# Mutating a nanobody against a cyanobacterial HNH endonuclease

The target is an HNH endonuclease from Cyanophyceae, possibly a single domain of the protein.

Target sequence: MGRHPQVNQRVVLLLKRQKGICPFCRLFFRDRDLLEIDHIIPRSQGGLDEFKNLQLLHRHCHDAKSAKDSR

Starting nanobody, numbered sequentially along the chain: QVQLVESGGGLVQAGGSLRLSCAASGITSSIIAMGWYRQAPGKERELVAGILIKNGRTYYADSVKGRFTISRDNAKNTVYLQMNSLKPEDTAVYYCAAVVAANRFGMYWGQGTQVTVSS

All structures and outcomes here are computed predictions, and none has been tested in the laboratory.

## 1. R104V

In the nanobody's CDR3, R104 forms a salt bridge with the target's E36 but also lies against the target's R59, which shares its positive charge. What does R104V do?

Predicted binding is essentially unchanged, so the mutation is not kept. Valine rests against the target's L34, E36 and R59. It gives up an attraction and removes a repulsion, and the two may roughly cancel.

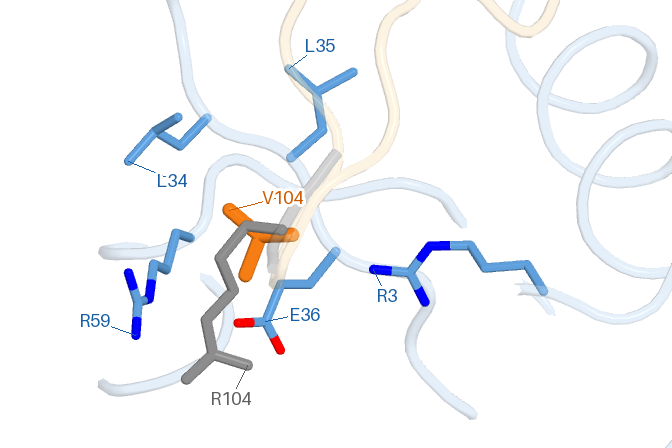
R104V beside the target's R3, L34, L35, E36 and R59, with the old side chain in gray, the new one in orange and target residues in blue. These views use one predicted model apiece and draw its polar contacts as dashes; a bond that most other predictions lack is treated as absent in the text.

## 2. A102L

A102, also in CDR3, hydrogen-bonds through its backbone to R3, in a loop near the target's N-terminus. How does the larger side chain of A102L fare?

The design ranks about level with the start, which stays in place. Leucine only grazes the target's R3, and the hydrogen bond is absent. The added bulk seems to find little surface to cover.

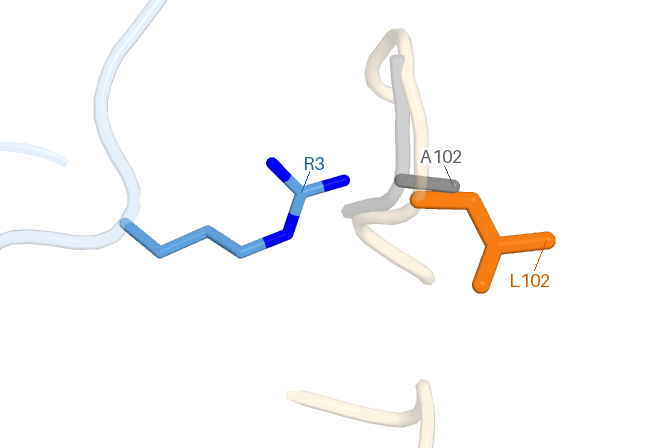
A102L shown with the target's R3.

## 3. Y108D

The ring of Y108 in CDR3 lies against R32, on a strand of the target. What happens when Y108D offers that arginine a negative charge instead?

The mutation is predicted to weaken binding and is dropped. No reliable pose emerges, so the new contacts are unknown. A ring can lie broadly along an arginine side chain, and a short aspartate may be unable to replace that contact despite its complementary charge.

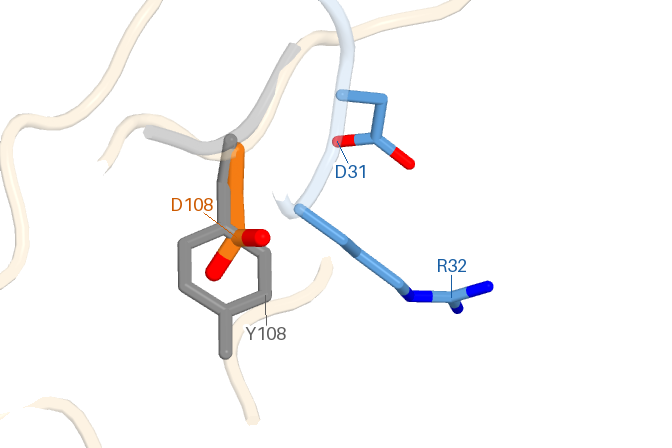
Y108D, laid onto the earlier design's pose, with the target's D31 and R32.

## 4. I32L

The nanobody's I32, in CDR1, touches N8 on a target helix. Does it matter if I32L rearranges the same atoms into a different shape?

This design is a poorer predicted binder and is set aside. Its placement on the target is uncertain, so contacts cannot explain the loss. Isoleucine branches closer to the backbone than leucine, which may matter for the fit or for the shape of CDR1.

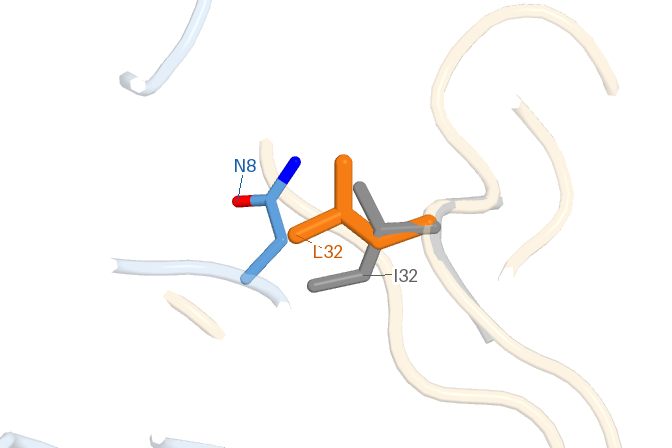
I32L shown with the target's N8.

## 5. F105W

F105 in CDR3 sits among the target's R3, the helix residues V7 and V11, and the strand residues L35 and I37. Its backbone also hydrogen-bonds to that of L35. What follows from enlarging the ring with F105W?

The result is a predicted loss, and phenylalanine stays. The complex cannot be modelled with confidence. One plausible reading is that the mostly hydrophobic pocket between helix and strand has too little room for tryptophan.

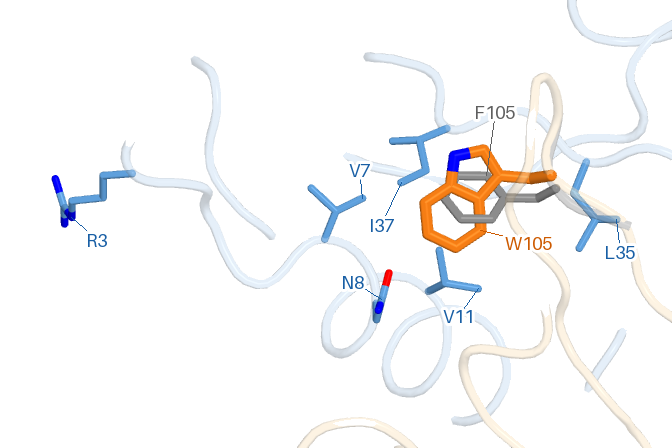
F105W shown with the target's R3, V7, N8, V11, L35 and I37.

## 6. G106I

G106 in CDR3 has no side chain and makes only glancing contact with the target's D33 and L34. What is the effect of G106I?

The mutation is predicted to boost binding greatly, and this becomes the best design so far. Isoleucine lies against the target's R32 and L34, while the nanobody's V99 gains contact with the target's V11.

The new side chain probably covers nonpolar surface that glycine left bare. The nanobody's residues 105 and 107 also pair with the target strand through their backbones, so a β-branched residue between them may steady that extended shape.

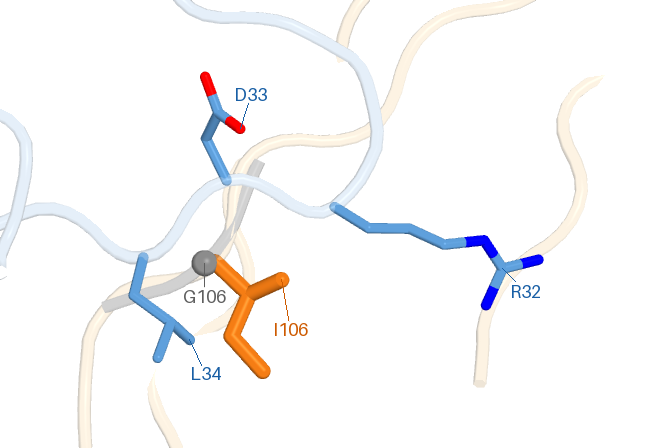
G106I shown with the target's R32, D33 and L34.

## 7. N103G

With G106I carried forward, N103 in CDR3 only brushes the target's R3. How does removing its side chain through N103G affect the design?

There is no appreciable change in predicted binding, and asparagine is retained. Glycine makes a backbone hydrogen bond to the target's R3. Such a bond needs no side chain, which suggests that the asparagine amide contributes little here.

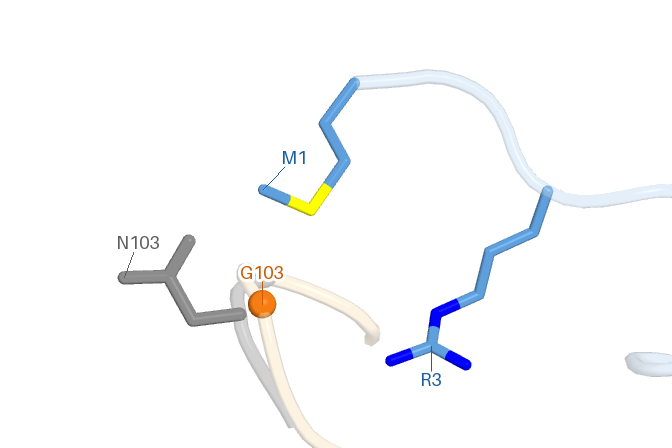
N103G shown with the target's M1 and R3.

## 8. A33I

A33 in CDR1 sits just within reach of V12 on the target helix. What comes of extending it with A33I?

The variant ranks about the same as the best design so far and is not adopted. Isoleucine meets the target's V11 and V12, but the nanobody's M107 loses contact with the target's L15. A hydrophobic contact gained in one place may be offset by one lost nearby.

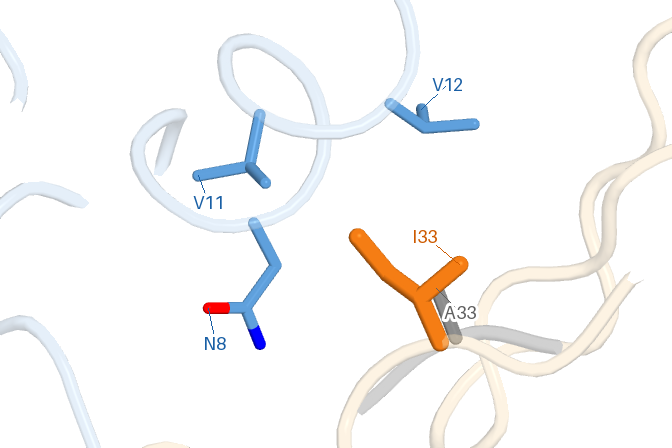
A33I shown with the target's N8, V11 and V12.

## 9. V99E

V99 in CDR3 rests against V11 on the target helix. How does the interface respond to V99E?

Predicted binding falls sharply, so valine stays. The variant has no dependable pose. In the earlier arrangement, glutamate would face a hydrophobic stretch of helix, and the likely cost is that of shielding a charge from water without a partner for it.

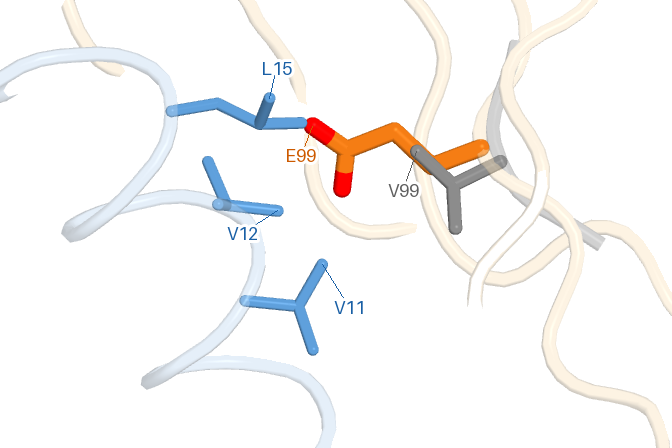
V99E, laid onto the earlier design's pose, with the target's V11, V12 and L15.

## 10. M107V

M107 in CDR3 touches the target's L15 and L35, and its backbone hydrogen-bonds to the backbone of the target's R32 and D33. What does the shorter, branched side chain of M107V do?

It ranks far lower and is discarded. Valine keeps the backbone bonds and the L35 contact but no longer reaches L15, and the nanobody's V99 parts from the target's V11.

Methionine's length probably helps fill the space between strand and helix. The L15 contact alone is unlikely to explain the drop, since A33I also loses it with no net predicted cost.

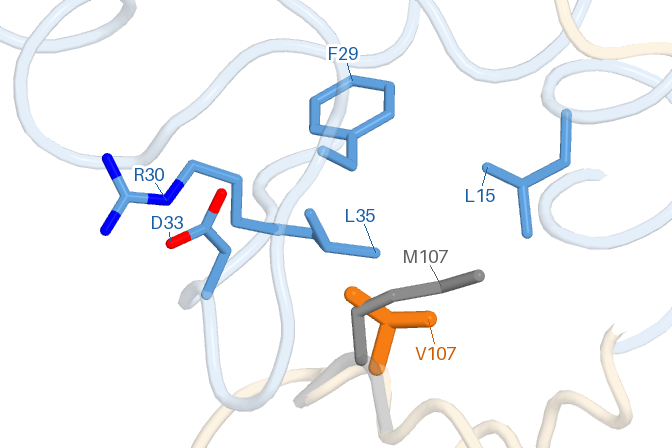
M107V shown with the target's L15, F29, R30, D33 and L35.

## 11. Y108W

The nanobody's Y108 still lies against the target's R32. How does the broader aromatic ring of Y108W compare?

Y108W is predicted to diminish binding, so tyrosine remains. Tryptophan also lies against R32, and the contacts therefore do not explain the difference. Its fused rings may fit less comfortably, and aromatic character alone seems insufficient.

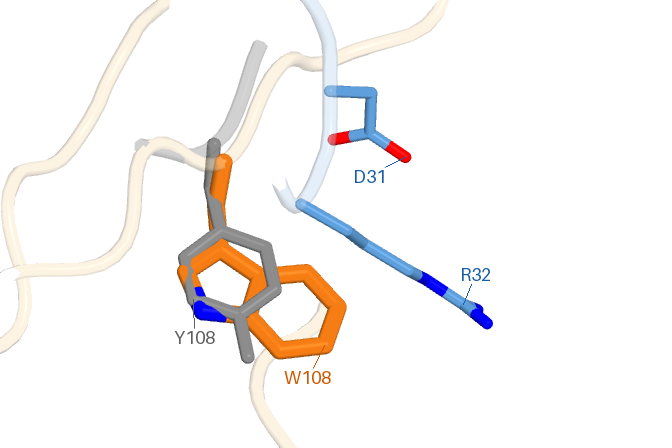
Y108W shown with the target's D31 and R32.

## 12. F105L

In the best design so far, F105 contacts the target's V7, V11 and L35 and pairs with the L35 backbone. What happens when F105L puts a smaller, nonaromatic side chain there?

Predicted binding holds steady, and the mutation is not carried forward. Leucine keeps the backbone bond and touches the target's V11, L35 and I37. Elsewhere, the nanobody's Q1 gains a hydrogen bond to the target's R32. Taken with F105W, this suggests that the pocket needs a nonpolar group of moderate size, with or without a ring.

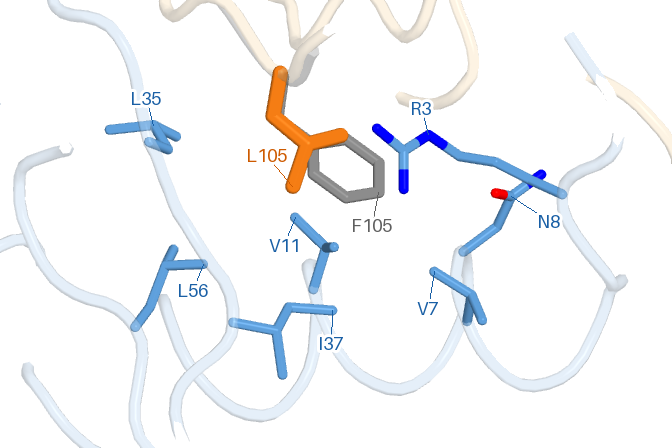
F105L shown with the target's R3, V7, N8, V11, L35, I37 and L56.

## 13. Y108F

Y108F removes only the hydroxyl from the nanobody ring that rests on the target's R32. How much does that group matter?

The two designs rank about equally, and the best design so far keeps its tyrosine. Phenylalanine preserves the contact with R32. The six-membered ring thus appears to be the useful part of the side chain.

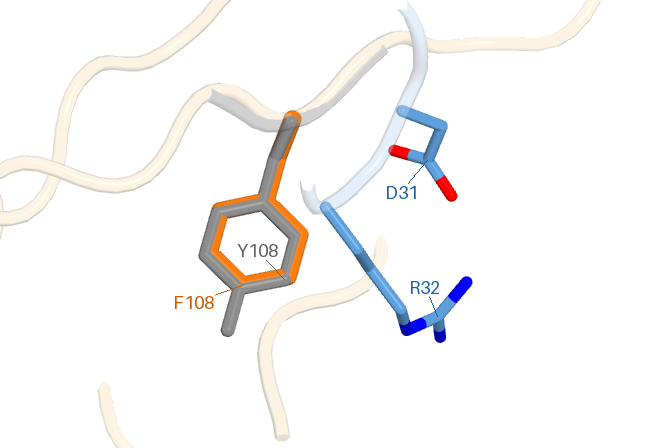
Y108F shown with the target's D31 and R32.

## 14. M107W

The nanobody's M107 spans the target's L15 and L35 while its backbone pairs with R32 and D33. What is the result of adding bulk with M107W?

The design is a much poorer predicted binder and is dropped. No trustworthy pose is found. Both the short valine and the large, rigid tryptophan fare badly here, which points to a space suited to a long, slim, flexible side chain.

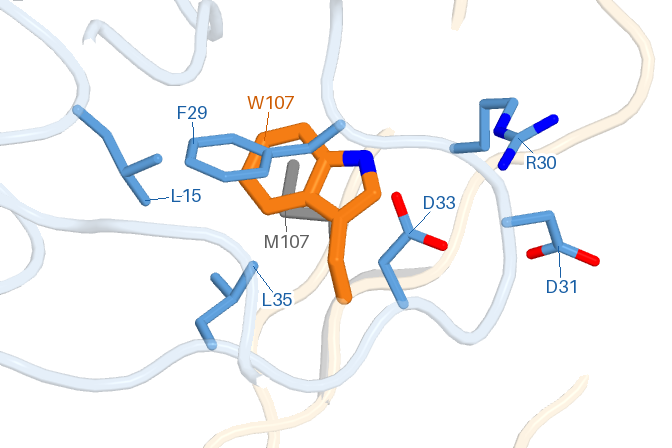
M107W shown with the target's L15, F29, R30, D31, D33 and L35.

## 15. Y108Q

Y108Q replaces the nanobody ring beside the target's R32 with a neutral, flexible amide. How does this design rank?

It ranks lower than the best design so far and is not kept. Glutamine merely skims the target's D31 and R32, probably losing the broad contact a ring provides. With aspartate and tryptophan also predicted losses, this position seems to prefer a single aromatic ring.

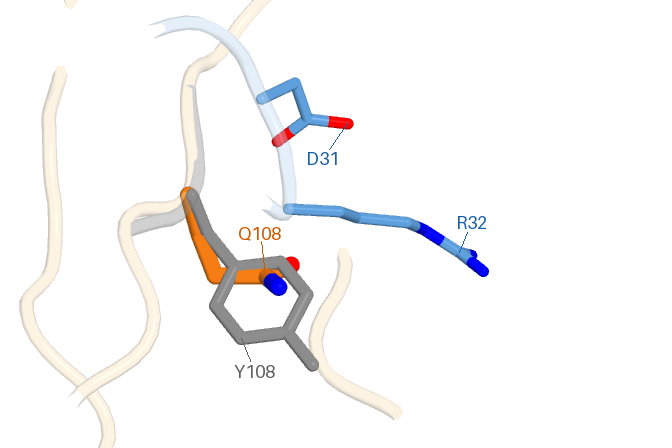
Y108Q shown with the target's D31 and R32.

## 16. A102S

The nanobody's A102 hydrogen-bonds to the target's R3 through its backbone. What does adding a hydroxyl with A102S change?

The predicted effect is negligible, so alanine stays. Serine makes the same backbone bond to R3. Since leucine is also neutral here, the side chain at this position appears to matter little.

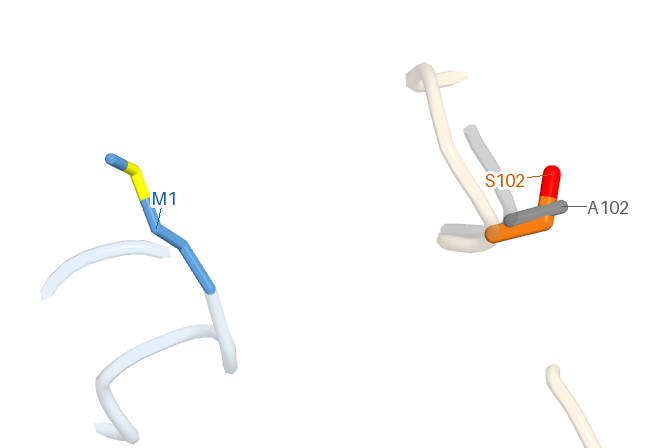
A102S shown with the target's M1.

## 17. R104V

With G106I present, the nanobody's R104 touches the target's L34 and sits near the like-charged R59, with no salt bridge to E36. What does R104V do in this setting?

It is predicted to strengthen binding, and the design carrying both G106I and R104V becomes the best so far. Valine lies against the target's L34 and E36.

In design 1, the same mutation gives up a salt bridge. Here that bridge is already absent, so valine can plausibly relieve the repulsion at little cost while covering L34. A mutation's value can depend on the residues around it.

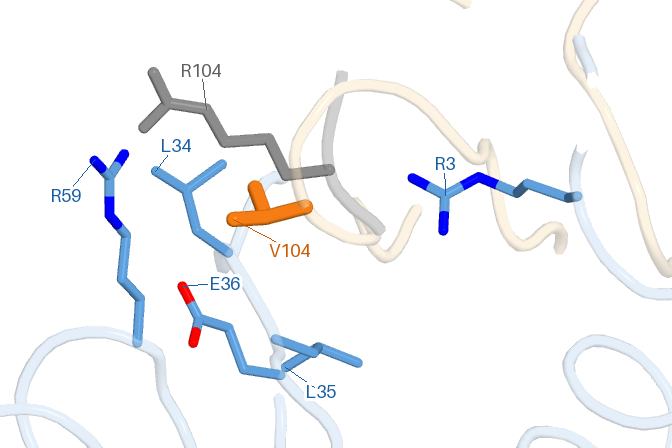
R104V shown with the target's R3, L34, L35, E36 and R59.

## 18. F105Y

The nanobody's F105 now sits among the target's V7, V11, L35 and I37, still paired with the L35 backbone. What is the effect of the hydroxyl that F105Y adds?

The outcome is a predicted loss, and phenylalanine is retained. Tyrosine hydrogen-bonds to the target's R3, touches R3, V11, L35 and I37, and keeps the backbone bond, but loses V7. The nanobody's R57 also gains a hydrogen bond to the target's Q9, and its Y59 gains a contact with that residue.

These added contacts do not account for the lower rank. The longer, polar-tipped ring may sit poorly in a pocket that accepts phenylalanine and leucine but disfavors tryptophan.

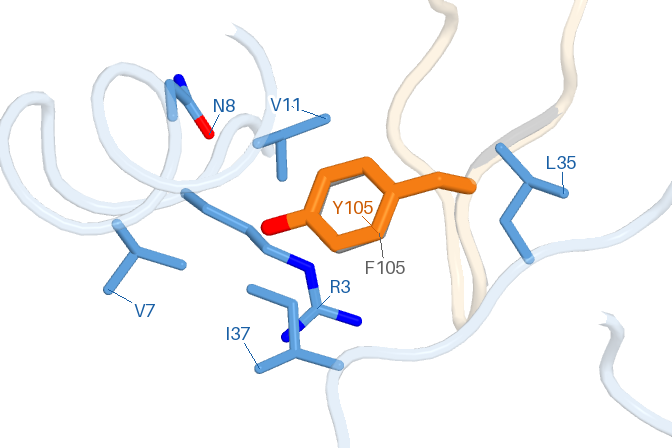
F105Y shown with the target's R3, V7, N8, V11, L35 and I37.

## 19. A101D

A101 in CDR3 touches the target's R3. What happens when A101D places a negative charge there?

The mutation brings a predicted gain and joins G106I and R104V in the best design so far. Aspartate keeps the contact with R3 and adds a salt bridge to it, while the nanobody's N103 gains a backbone hydrogen bond to the same arginine.

Charge pairing is the likely reason. Unlike Y108D, this mutation sacrifices no ring, and unlike V99E, it puts the acid beside a positive partner.

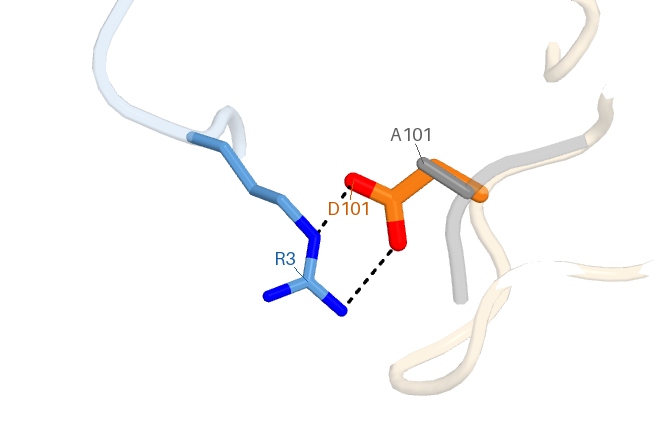
A101D shown with the target's R3.

## The resulting nanobody

The best design overall carries A101D, R104V and G106I, all in CDR3. It is a far better predicted binder than the start, and its interface is modelled with confidence.

Final sequence: QVQLVESGGGLVQAGGSLRLSCAASGITSSIIAMGWYRQAPGKERELVAGILIKNGRTYYADSVKGRFTISRDNAKNTVYLQMNSLKPEDTAVYYCAAVVDANVFIMYWGQGTQVTVSS

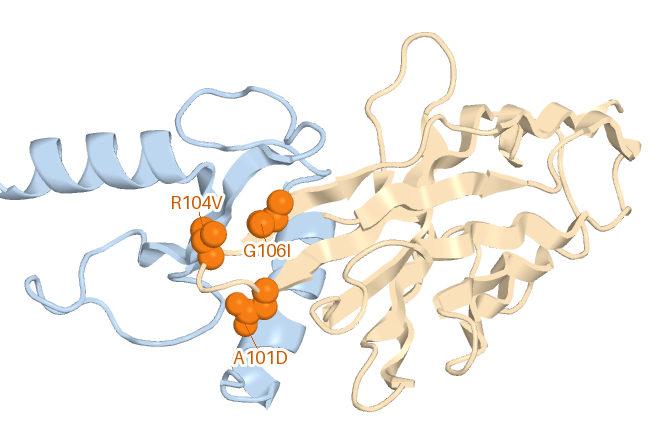
The whole final complex, with the target in pale blue, the nanobody in pale orange and the side chains that differ from the start as orange spheres.

## What this target wants from a binder

The predictions favor a CDR3 that pairs its backbone with the target strand at R32, D33 and L35 and fills the hydrophobic space between that strand and the neighboring helix. Nanobody position 105 suits phenylalanine or leucine, position 107 the long, flexible methionine, and position 99 a nonpolar residue such as valine against the target's V11. The largest predicted gain comes from isoleucine at 106, covering the target's R32 and L34.

Each nearby target arginine favors a different partner. R3 suits an aspartate at nanobody position 101, and R32 a tyrosine or phenylalanine at 108. Near R59, valine is preferred to arginine at 104 once I106 is present. Nanobody positions 33, 102 and 103 tolerate the substitutions tried, without predicted benefit.

In the final model, the nanobody's I32, L52 and Y59 also line the target helix. Its framework adds W109 along the target's F28 to D31, R45 against F28, L47 against K16, a salt bridge from E44 to K19 and a hydrogen bond from Q1 to R32. Of these nanobody residues only I32 is varied, and it is favored over leucine.

The predictions argue against tryptophan at nanobody positions 105, 107 and 108, tyrosine at 105, valine at 107, glutamate at 99, and trading the ring at 108 for aspartate or glutamine. They favor side chains sized to the space available, with charge added where it meets a partner and displaces no useful contact.